The binder, an antibody Fv, covered a surface of an SHSP domain-containing protein from unclassified Acidobacteriota. This surface consisted of β-strands with adjoining loops and helical segments, and it mixed charged and nonpolar side chains.

Target sequence: MTVKGESLRELVQIQRKMNQLFEEMLQPDRPRPASPEYTWVPAADVFEDAESFFVELELPGIQLSDVELACEDNILRVLGERKPLMELTRQSVQRMERYLGPFGREFSFPEALDATRVEARLQDGVLFVKIPKRQSQTLRVK

Starting heavy and light chains: VH: EVQLVESGGGLVKPGGSLKLSCAASGFQFNLKRMSWVRQSPEKRLEWVATIVALSGSTYYPDSVKGRFTISRDNAKNTLYLQMSSLRSDDTAIYYCTRLRGPSSLFDYWGQGTILTVSS VL: DIVVTQSPKFMSTSAGDRVSITCKARQDIDNYLNWYQQKPGQSPKLLIYRASNRHTGVPDRFTGSGSGTDFTLTISSVQSEDVADYFCQQYLDYPLTFGAGTKLELK

Here is the predicted structure of the unmutated complex.
Amino acid sequence: MTVKGESLRELVQIQRKMNQLFEEMLQPDRPRPASPEYTWVPAADVFEDAESFFVELELPGIQLSDVELACEDNILRVLGERKPLMELTRQSVQRMERYLGPFGREFSFPEALDATRVEARLQDGVLFVKIPKRQSQTLRVK
Amino acid sequence: EVQLVESGGGLVKPGGSLKLSCAASGFQFNLKRMSWVRQSPEKRLEWVATIVALSGSTYYPDSVKGRFTISRDNAKNTLYLQMSSLRSDDTAIYYCTRLRGPSSLFDYWGQGTILTVSS
Amino acid sequence: DIVVTQSPKFMSTSAGDRVSITCKARQDIDNYLNWYQQKPGQSPKLLIYRASNRHTGVPDRFTGSGSGTDFTLTISSVQSEDVADYFCQQYLDYPLTFGAGTKLELK
């Protein structure tokens, strides 16, 4: 039974909202979207070595061409949008659990970052970001 | 403030080559996806090329694939478009543009540089 | 390629009028549509993104609406500075494609 007058996009958003509310009940300390225009937050792991921070984000179904990075001082932002892989119709939808639409995630680090040397690759649905720490300025040799 | 300044346009004969440049300032150029969009004398807009920031992956429509190459020099904050095998229907104003996420939208445009391909 | 078709091609109106420009996609593109304004002698500028969101600095008289295949840009009270060409652009899939444009003139 289809709901008359309701767009497919609206149905997807309702399902997504219900899933978010359920997960918030189970994991209340889970990160929330940074802005109302973002509908979901990708899961992420953060690592560090002596020279760099590393971020791994689960972004299946996203191409690197759809990802934007911003890096200022000690903050890295990762933005993007996940689009449906199949053309959706009301009759074809049985279950909608995957988050679609715009996402954004912000990472705050204890040290300043070198935005000029950030590296990223996307492989097997995981975005890997390497963010070098900002080097102390070297005084000019006299 | 964000500025995008194109240069390198001119008159070229069919079959010729030309390289366009776009000087960028006012933002972290190395982290942004950049594109070229052209506008024909009939005012039609056509996306021509996109380069992602960090990986350097490039994307083209079929109309220019194999003839045009987008590239970037992050140390000089400069975007390039190398064009070869030019045809009369490549005649257009070429705009340097910045893509903004999460949508693939062109939020800043340069003033454009004119390419004319004519005998 | 995802074709988007604009109508009307030309529009002549009086200051203060309400006008609407439509953009129709050949397939369902959800809300992956942007609108641009190009004033005479200028480069295009972003007006509306994601079908209905005004870009920073865009006056409230500009409203984007629609989803799926049918999209509308509405100017609730046309001003003299709104004389321009207007373009829609889909971004669901590559190649990114634009409508052919709508020229708005004042009588």

Residues were numbered sequentially along each chain, not by an antibody scheme. Every structure, and every gain, loss or retention of binding, was computed rather than measured. Each design was compared with the template, the best sequence up to that point.

## Design 1: heavy Q28R

The starting template could not be placed reliably on the target, so the contacts of heavy Gln28 in CDR-H1 were unknown. In short, Q28R was expected to weaken binding. The placement remained uncertain and offered no explanation.

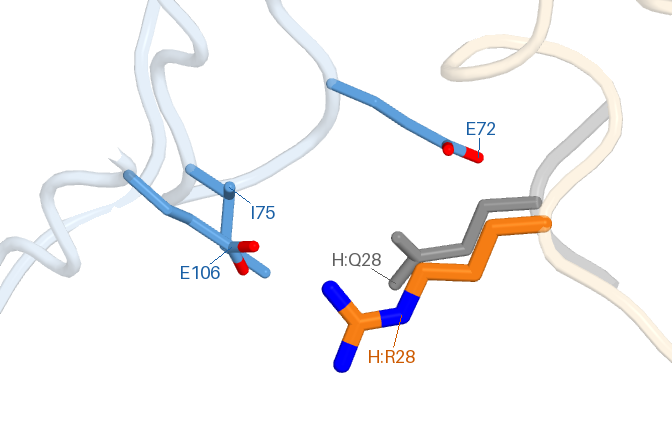
Heavy Q28R near target Glu72, Ile75 and Glu106, with the old binder laid onto the new pose (old side chain gray, new orange, target residues blue). Dashes in these pictures mark polar contacts in a single prediction; the text counts only contacts that most of the models share.

## Design 2: heavy Q28L and P102I

Aliphatic side chains replaced heavy Gln28 and, in CDR-H3, heavy Pro102, neither of which had known partners. With Q28L and P102I, the binder was predicted to grip less well. No dependable pose emerged to show why.

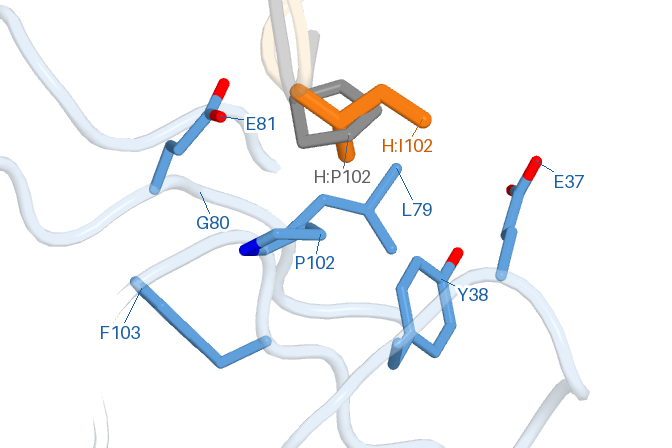
Heavy P102I near target Glu37, Tyr38 and Pro102.

## Design 3: heavy L54S, light N31D

Heavy L54S shortened a CDR-H2 side chain and light N31D added a charge to CDR-L1, both at positions with unresolved contacts. The computed verdict was reduced binding, again without an interpretable interface.

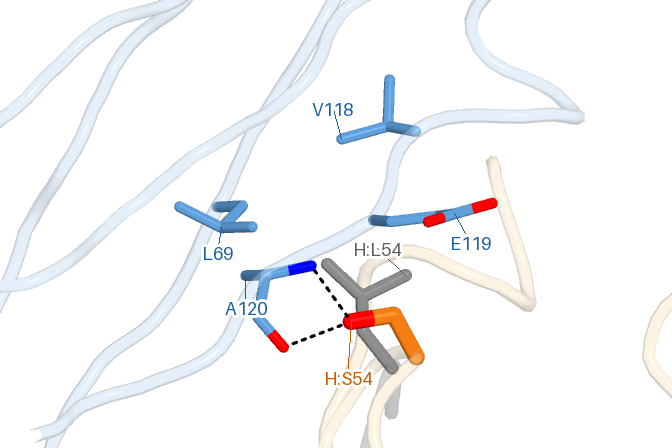
Heavy L54S near target Leu69, Val118 and Ala120.

## Design 4: light L92Y

Light L92Y put an aromatic ring in CDR-L3, replacing a leucine whose partners were undetermined. The predicted result was worse binding, in a complex too uncertain to suggest a cause.

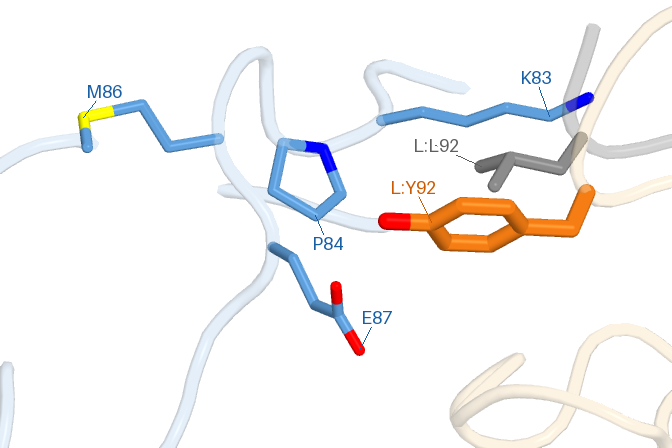
Light L92Y near target Lys83, Pro84 and Met86.

## Design 5: heavy L54R and S104I

Heavy Leu54 became charged and heavy Ser104 nonpolar; neither had assignable contacts. With L54R and S104I, the modelled grip was weaker. The pose stayed unresolved, and the starting sequence remained the template.

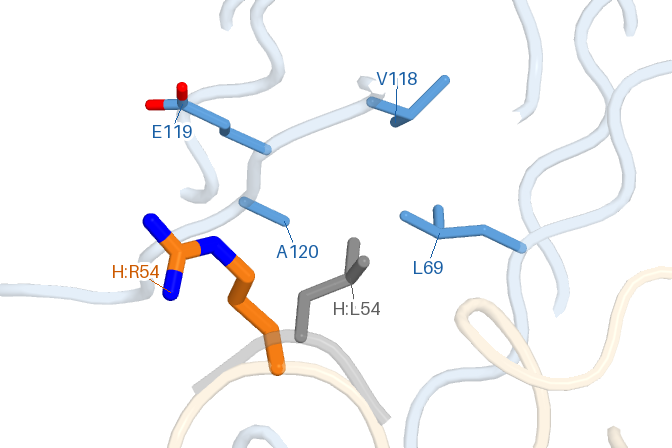
Heavy L54R near target Leu69, Val118 and Glu119.

## Design 6: heavy G101Y

Heavy G101Y added a ring to CDR-H3 at a glycine with no established contacts. The predicted verdict was greatly improved binding, and this design became the template. In a now credible pose, heavy Tyr101 hydrogen-bonded to the backbone of target Asp66 and lay against target Asp66, Glu68 and Gly80. The ring probably filled empty space, while removing glycine may have stiffened the loop.

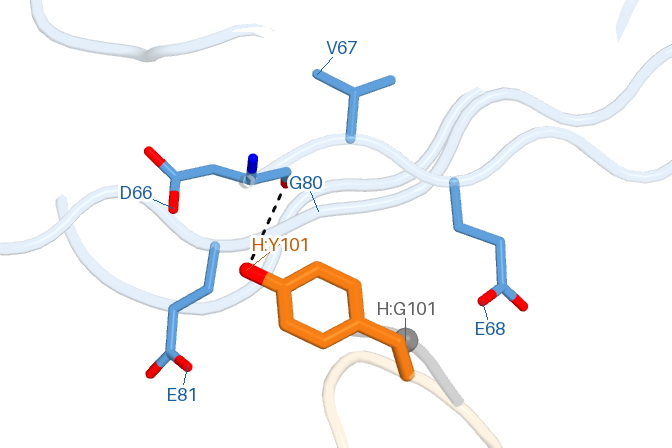
Heavy G101Y near target Asp66, Glu68 and Gly80.

## Design 7: heavy R33H and Y59D

Heavy Arg33 had hydrogen-bonded to the target backbone at Ser65 and Val67 and formed a salt bridge with target Glu68, while heavy Tyr59 grazed target Ser65. In brief, the design with R33H and Y59D was predicted to bind better, and both substitutions were carried forward.

Heavy His33 kept only the bond to target Val67, and heavy Asp59 made no lasting contact. Heavy Leu54 and Ser55 lost packing, but heavy Lys32 reached the backbone of target Leu69 and heavy Arg100 paired with target Glu68. This rearrangement may have seated the binder better along the strand.

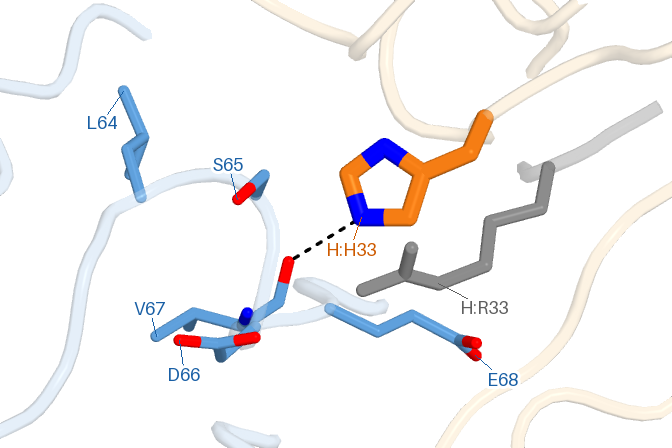
Heavy R33H near target Ser65, Val67 and Glu68.

## Design 8: heavy L31F, light D30N

Heavy Leu31 had rested on target Ala70, Cys71 and Val118, and light Asp30 on target Arg9. With L31F and D30N, the binder was expected to hold far less well. Heavy Phe31 touched target Leu69, Cys71, Ala115 and Val118, heavy Lys32 lost its backbone bond, and light Asn30 disengaged. Despite contacts gained elsewhere, the larger ring may have displaced CDR-H1, although the substitutions were not separated.

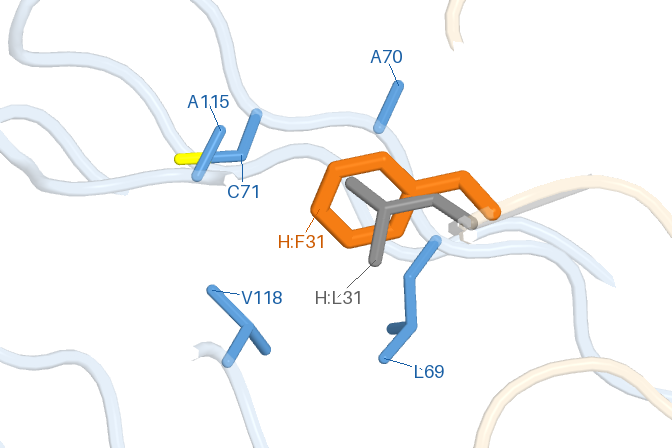
Heavy L31F near target Leu69, Cys71 and Val118.

## Design 9: heavy L31Y, light Y32R

Heavy L31Y enlarged the same leucine, while light Y32R removed a ring that lay against target Glu81 and Lys83. The computed verdict was sharply reduced binding. The binder could no longer be placed reliably; crowding at heavy position 31 and repulsion from target Lys83 were both plausible causes.

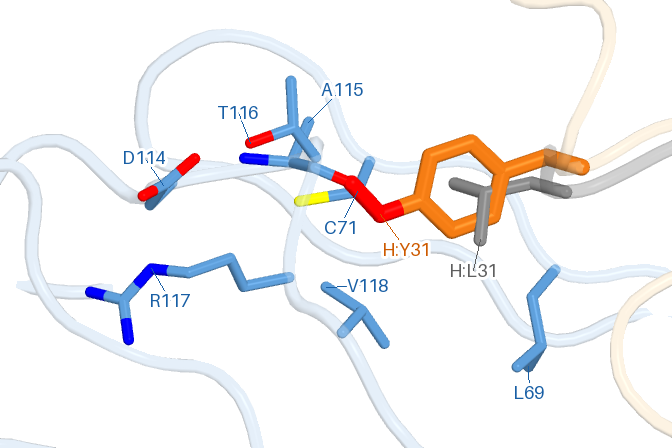
Heavy L31Y near target Cys71, Ala115 and Val118.

## Design 10: light D30S and Y91R

Light D30S altered the neighbour of target Arg9, and Y91R replaced a tyrosine that met target Lys83 through packing and a backbone hydrogen bond. The predicted upshot was no change in binding, so the template stood. Light Ser30 lost contact, while light Arg91 kept the bond despite bringing like charges together. The backbone thus seemed to matter more than the side chain at light position 91.

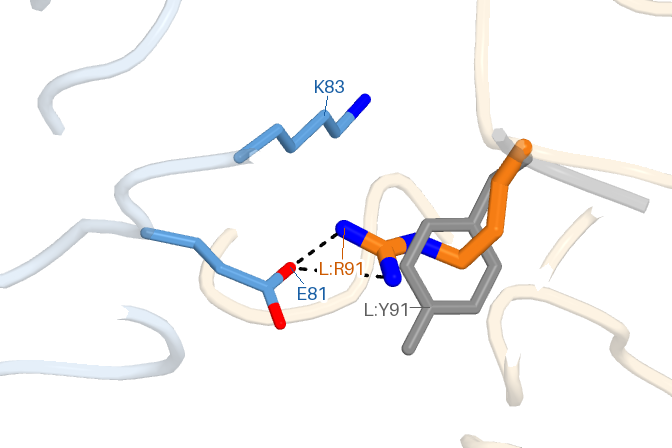
Light Y91R near target Glu81 and Lys83.

## Design 11: heavy N30Y, light Y32H

Heavy Asn30 had hydrogen-bonded to the backbone of target Ala115, and light Tyr32 had covered target Glu81 and Lys83. With N30Y and Y32H, the predicted grip was far weaker. Heavy Tyr30 nevertheless bonded to the target backbone at Ala115, Arg117 and Val118. Light His32 bonded to target Glu81 but left Lys83, and light Arg50 left target Pro102. Lost light-chain packing may have outweighed the gains, though the contacts did not settle the cause.

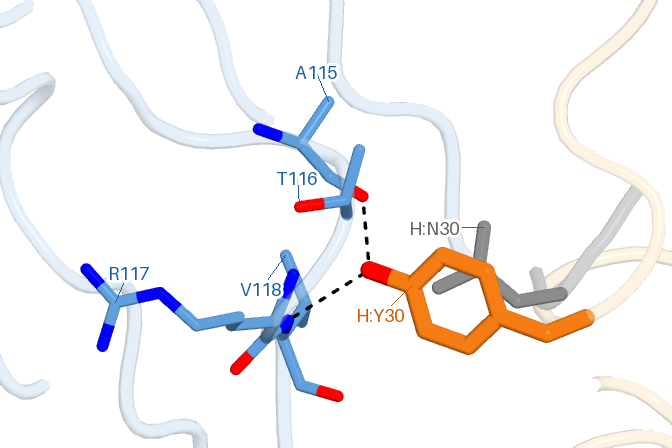
Heavy N30Y near target Ala115, Thr116, Arg117 and Val118.

## Design 12: heavy H33R

Heavy H33R restored arginine where histidine had bonded to the backbone of target Val67, leaving heavy Asp59 in place. The modelled verdict was reduced binding. Arginine regained its earlier contacts and heavy Leu54 gained packing, but the pose shifted: heavy Lys32 lost its backbone bond, and heavy Val52 and Arg100 lost packing. This reversion isolated a benefit of histidine, whose compactness probably let its neighbours fit.

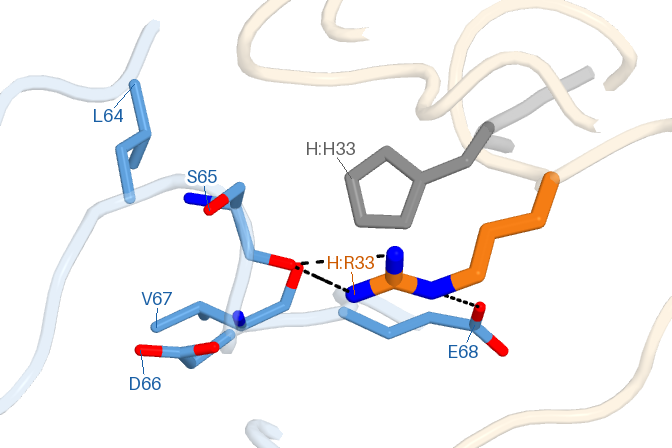
Heavy H33R near target Ser65, Val67 and Glu68.

## Design 13: heavy Y101F, light D28L

In the template, heavy Tyr101 lay against target Ser65 and Asp66 and hydrogen-bonded to the Ser65 backbone, while light Asp28 formed a salt bridge with target Arg9. Put briefly, Y101F with D28L was predicted to improve binding, and the pair entered the template.

Heavy Phe101 rested on target Asp66 and Glu68, preserving a bond from its own backbone to Glu68. Light Leu28 met target Leu88 and Thr89, light Asn31 reached target Arg9, and heavy Leu54 settled on target Val118 and Ala120. Nonpolar packing apparently repaid the lost polar contacts, but neither substitution could be credited alone.

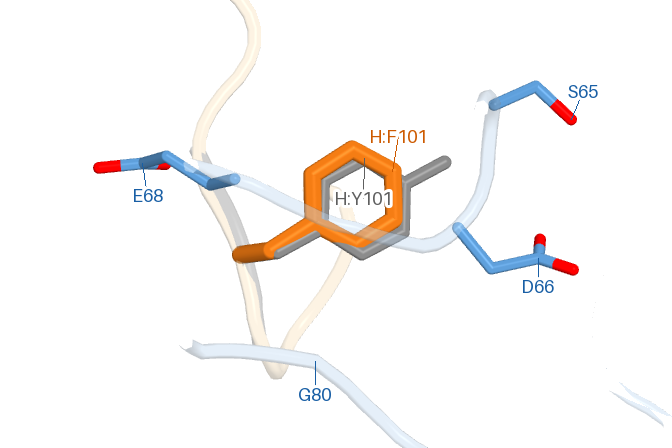
Heavy Y101F near target Ser65, Asp66 and Glu68.

## Design 14: heavy N30G, light N31D

Heavy Asn30 had bonded to the backbone of target Ala115, and light Asn31 had touched target Arg9. With N30G and N31D, the binder was predicted to grip much less well. Heavy Gly30 made no stable contact; light Asp31 still touched target Arg9, but light Asp30 lost its salt bridge there. A missing hydrogen bond and a looser CDR-H1 offered one explanation, without excluding the added charge.

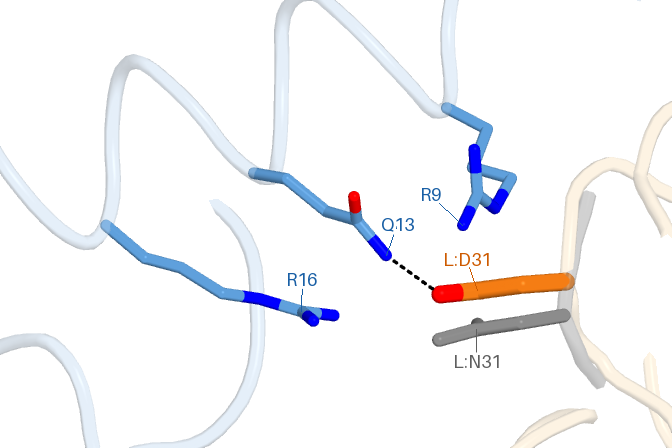
Light N31D near target Arg9, Gln13 and Arg16.

## Design 15: heavy S103G, light L92T

Heavy Ser103 had brushed target Glu81, while light Leu92 touched target Leu88 and bonded through its backbone to target Lys83. The computed verdict on S103G with L92T was essentially unchanged binding, and neither was retained. Light Thr92 kept only the backbone bond. New hydrogen bonds from heavy Gly103 and light Tyr91 to target Glu81 perhaps offset losses at target Arg9, Cys71 and Leu88.

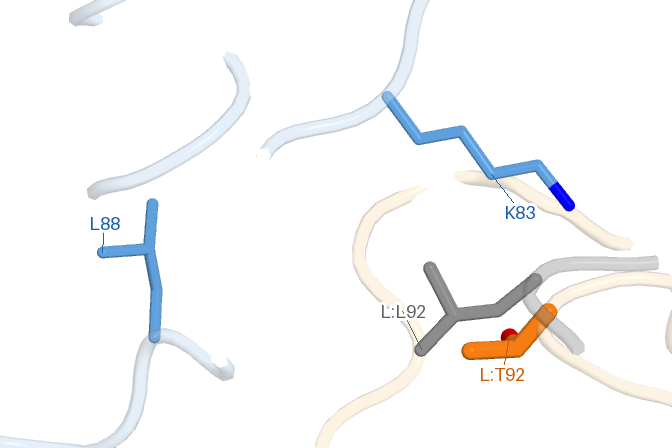
Light L92T near target Lys83 and Leu88.

## Design 16: heavy Q28Y and P102A

Heavy Gln28 had bonded to the backbone of target Cys71, and heavy Pro102 had leaned on target Tyr38 and Pro102. In sum, the design with Q28Y and P102A was predicted to bind worse. Heavy Tyr28 lay on target Ala115 and Thr116 without that bond, and heavy Ala102 only skimmed the surface. Heavy Asn30 gained contacts, but heavy Leu31, Lys32 and Leu54 each lost some, suggesting a wider disturbance of the fit.

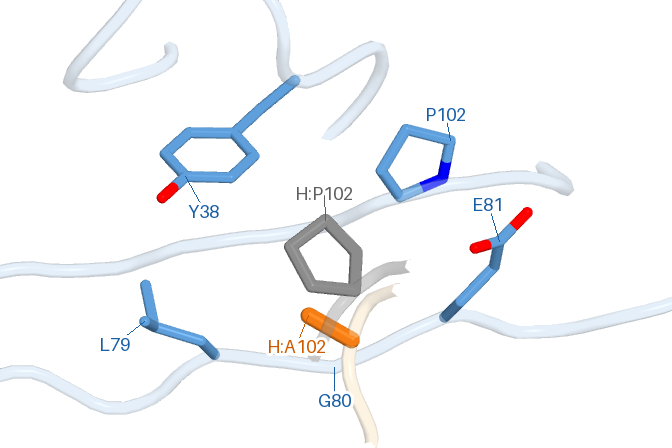
Heavy P102A near target Tyr38, Glu81 and Pro102.

## Design 17: light D30T and L92M

Light Asp30 had formed a salt bridge with target Arg9, and light Leu92 had engaged target Lys83 and Leu88. With D30T and L92M, the expected grip was about the same, and the template was kept. Light Thr30 lost contact, light Met92 moved to target Pro84, and light Tyr91 lost its packing against target Lys83. This part of the interface appeared forgiving.

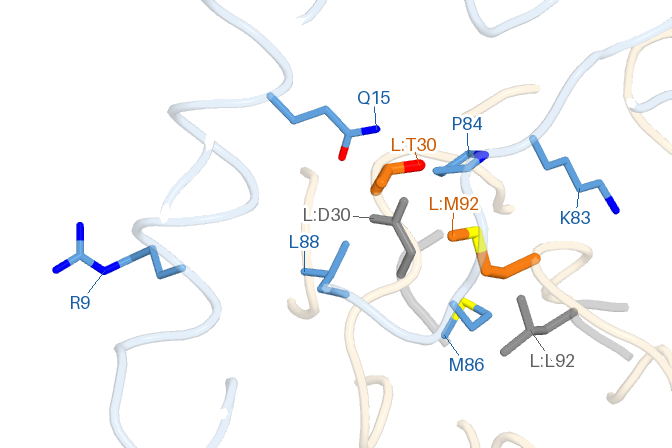
Light L92M and D30T near target Arg9, Lys83, Pro84 and Leu88.

## What the predictions favored

Design 13 was the best overall, with a confidently modelled interface and far better predicted binding than the start. It differed from the start by heavy R33H, Y59D and G101F and light D28L.

Final sequence: VH: EVQLVESGGGLVKPGGSLKLSCAASGFQFNLKHMSWVRQSPEKRLEWVATIVALSGSTDYPDSVKGRFTISRDNAKNTLYLQMSSLRSDDTAIYYCTRLRFPSSLFDYWGQGTILTVSS VL: DIVVTQSPKFMSTSAGDRVSITCKARQLIDNYLNWYQQKPGQSPKLLIYRASNRHTGVPDRFTGSGSGTDFTLTISSVQSEDVADYFCQQYLDYPLTFGAGTKLELK

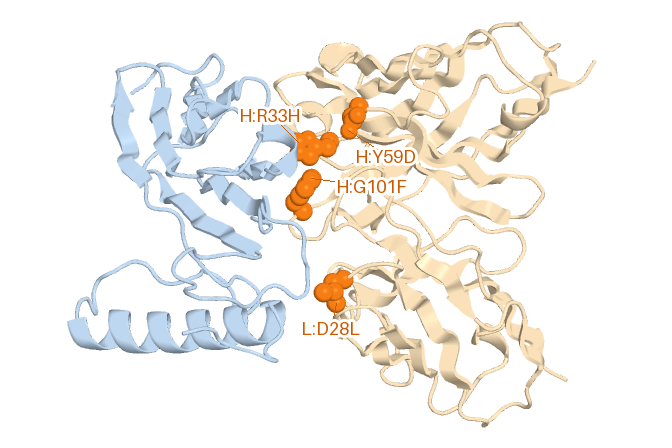
The final complex, with the target pale blue, the binder pale orange and side chains that differ from the start as orange spheres.

The predictions favored a heavy chain fitted closely along target residues Ser65 to Cys71. The clearest preferences were an aromatic ring at heavy position 101 and histidine over arginine at heavy position 33. Heavy Lys32 and Arg100 supplied positive charge to target Glu68, while heavy Gln28 and Asn30 offered amides to the target backbone. Heavy Leu31 and Leu54 covered the nonpolar patch around target Val118, and heavy Pro102 met target Tyr38.

In the light chain, paired substitutions pointed to leucine at position 28 and tyrosine at 32, whereas positions 30, 91 and 92 tolerated some change. Heavy Arg28 and light Tyr92 were individually disfavored. Less certainly, because they came in pairs, the predictions argued against aromatic residues at heavy positions 28, 30 and 31, glycine at heavy 30, polar residues at heavy 54, replacement of heavy Pro102, and aspartate at light 31. Overall, they favored side chains that preserved their neighbours' fit over those that merely added contacts of their own.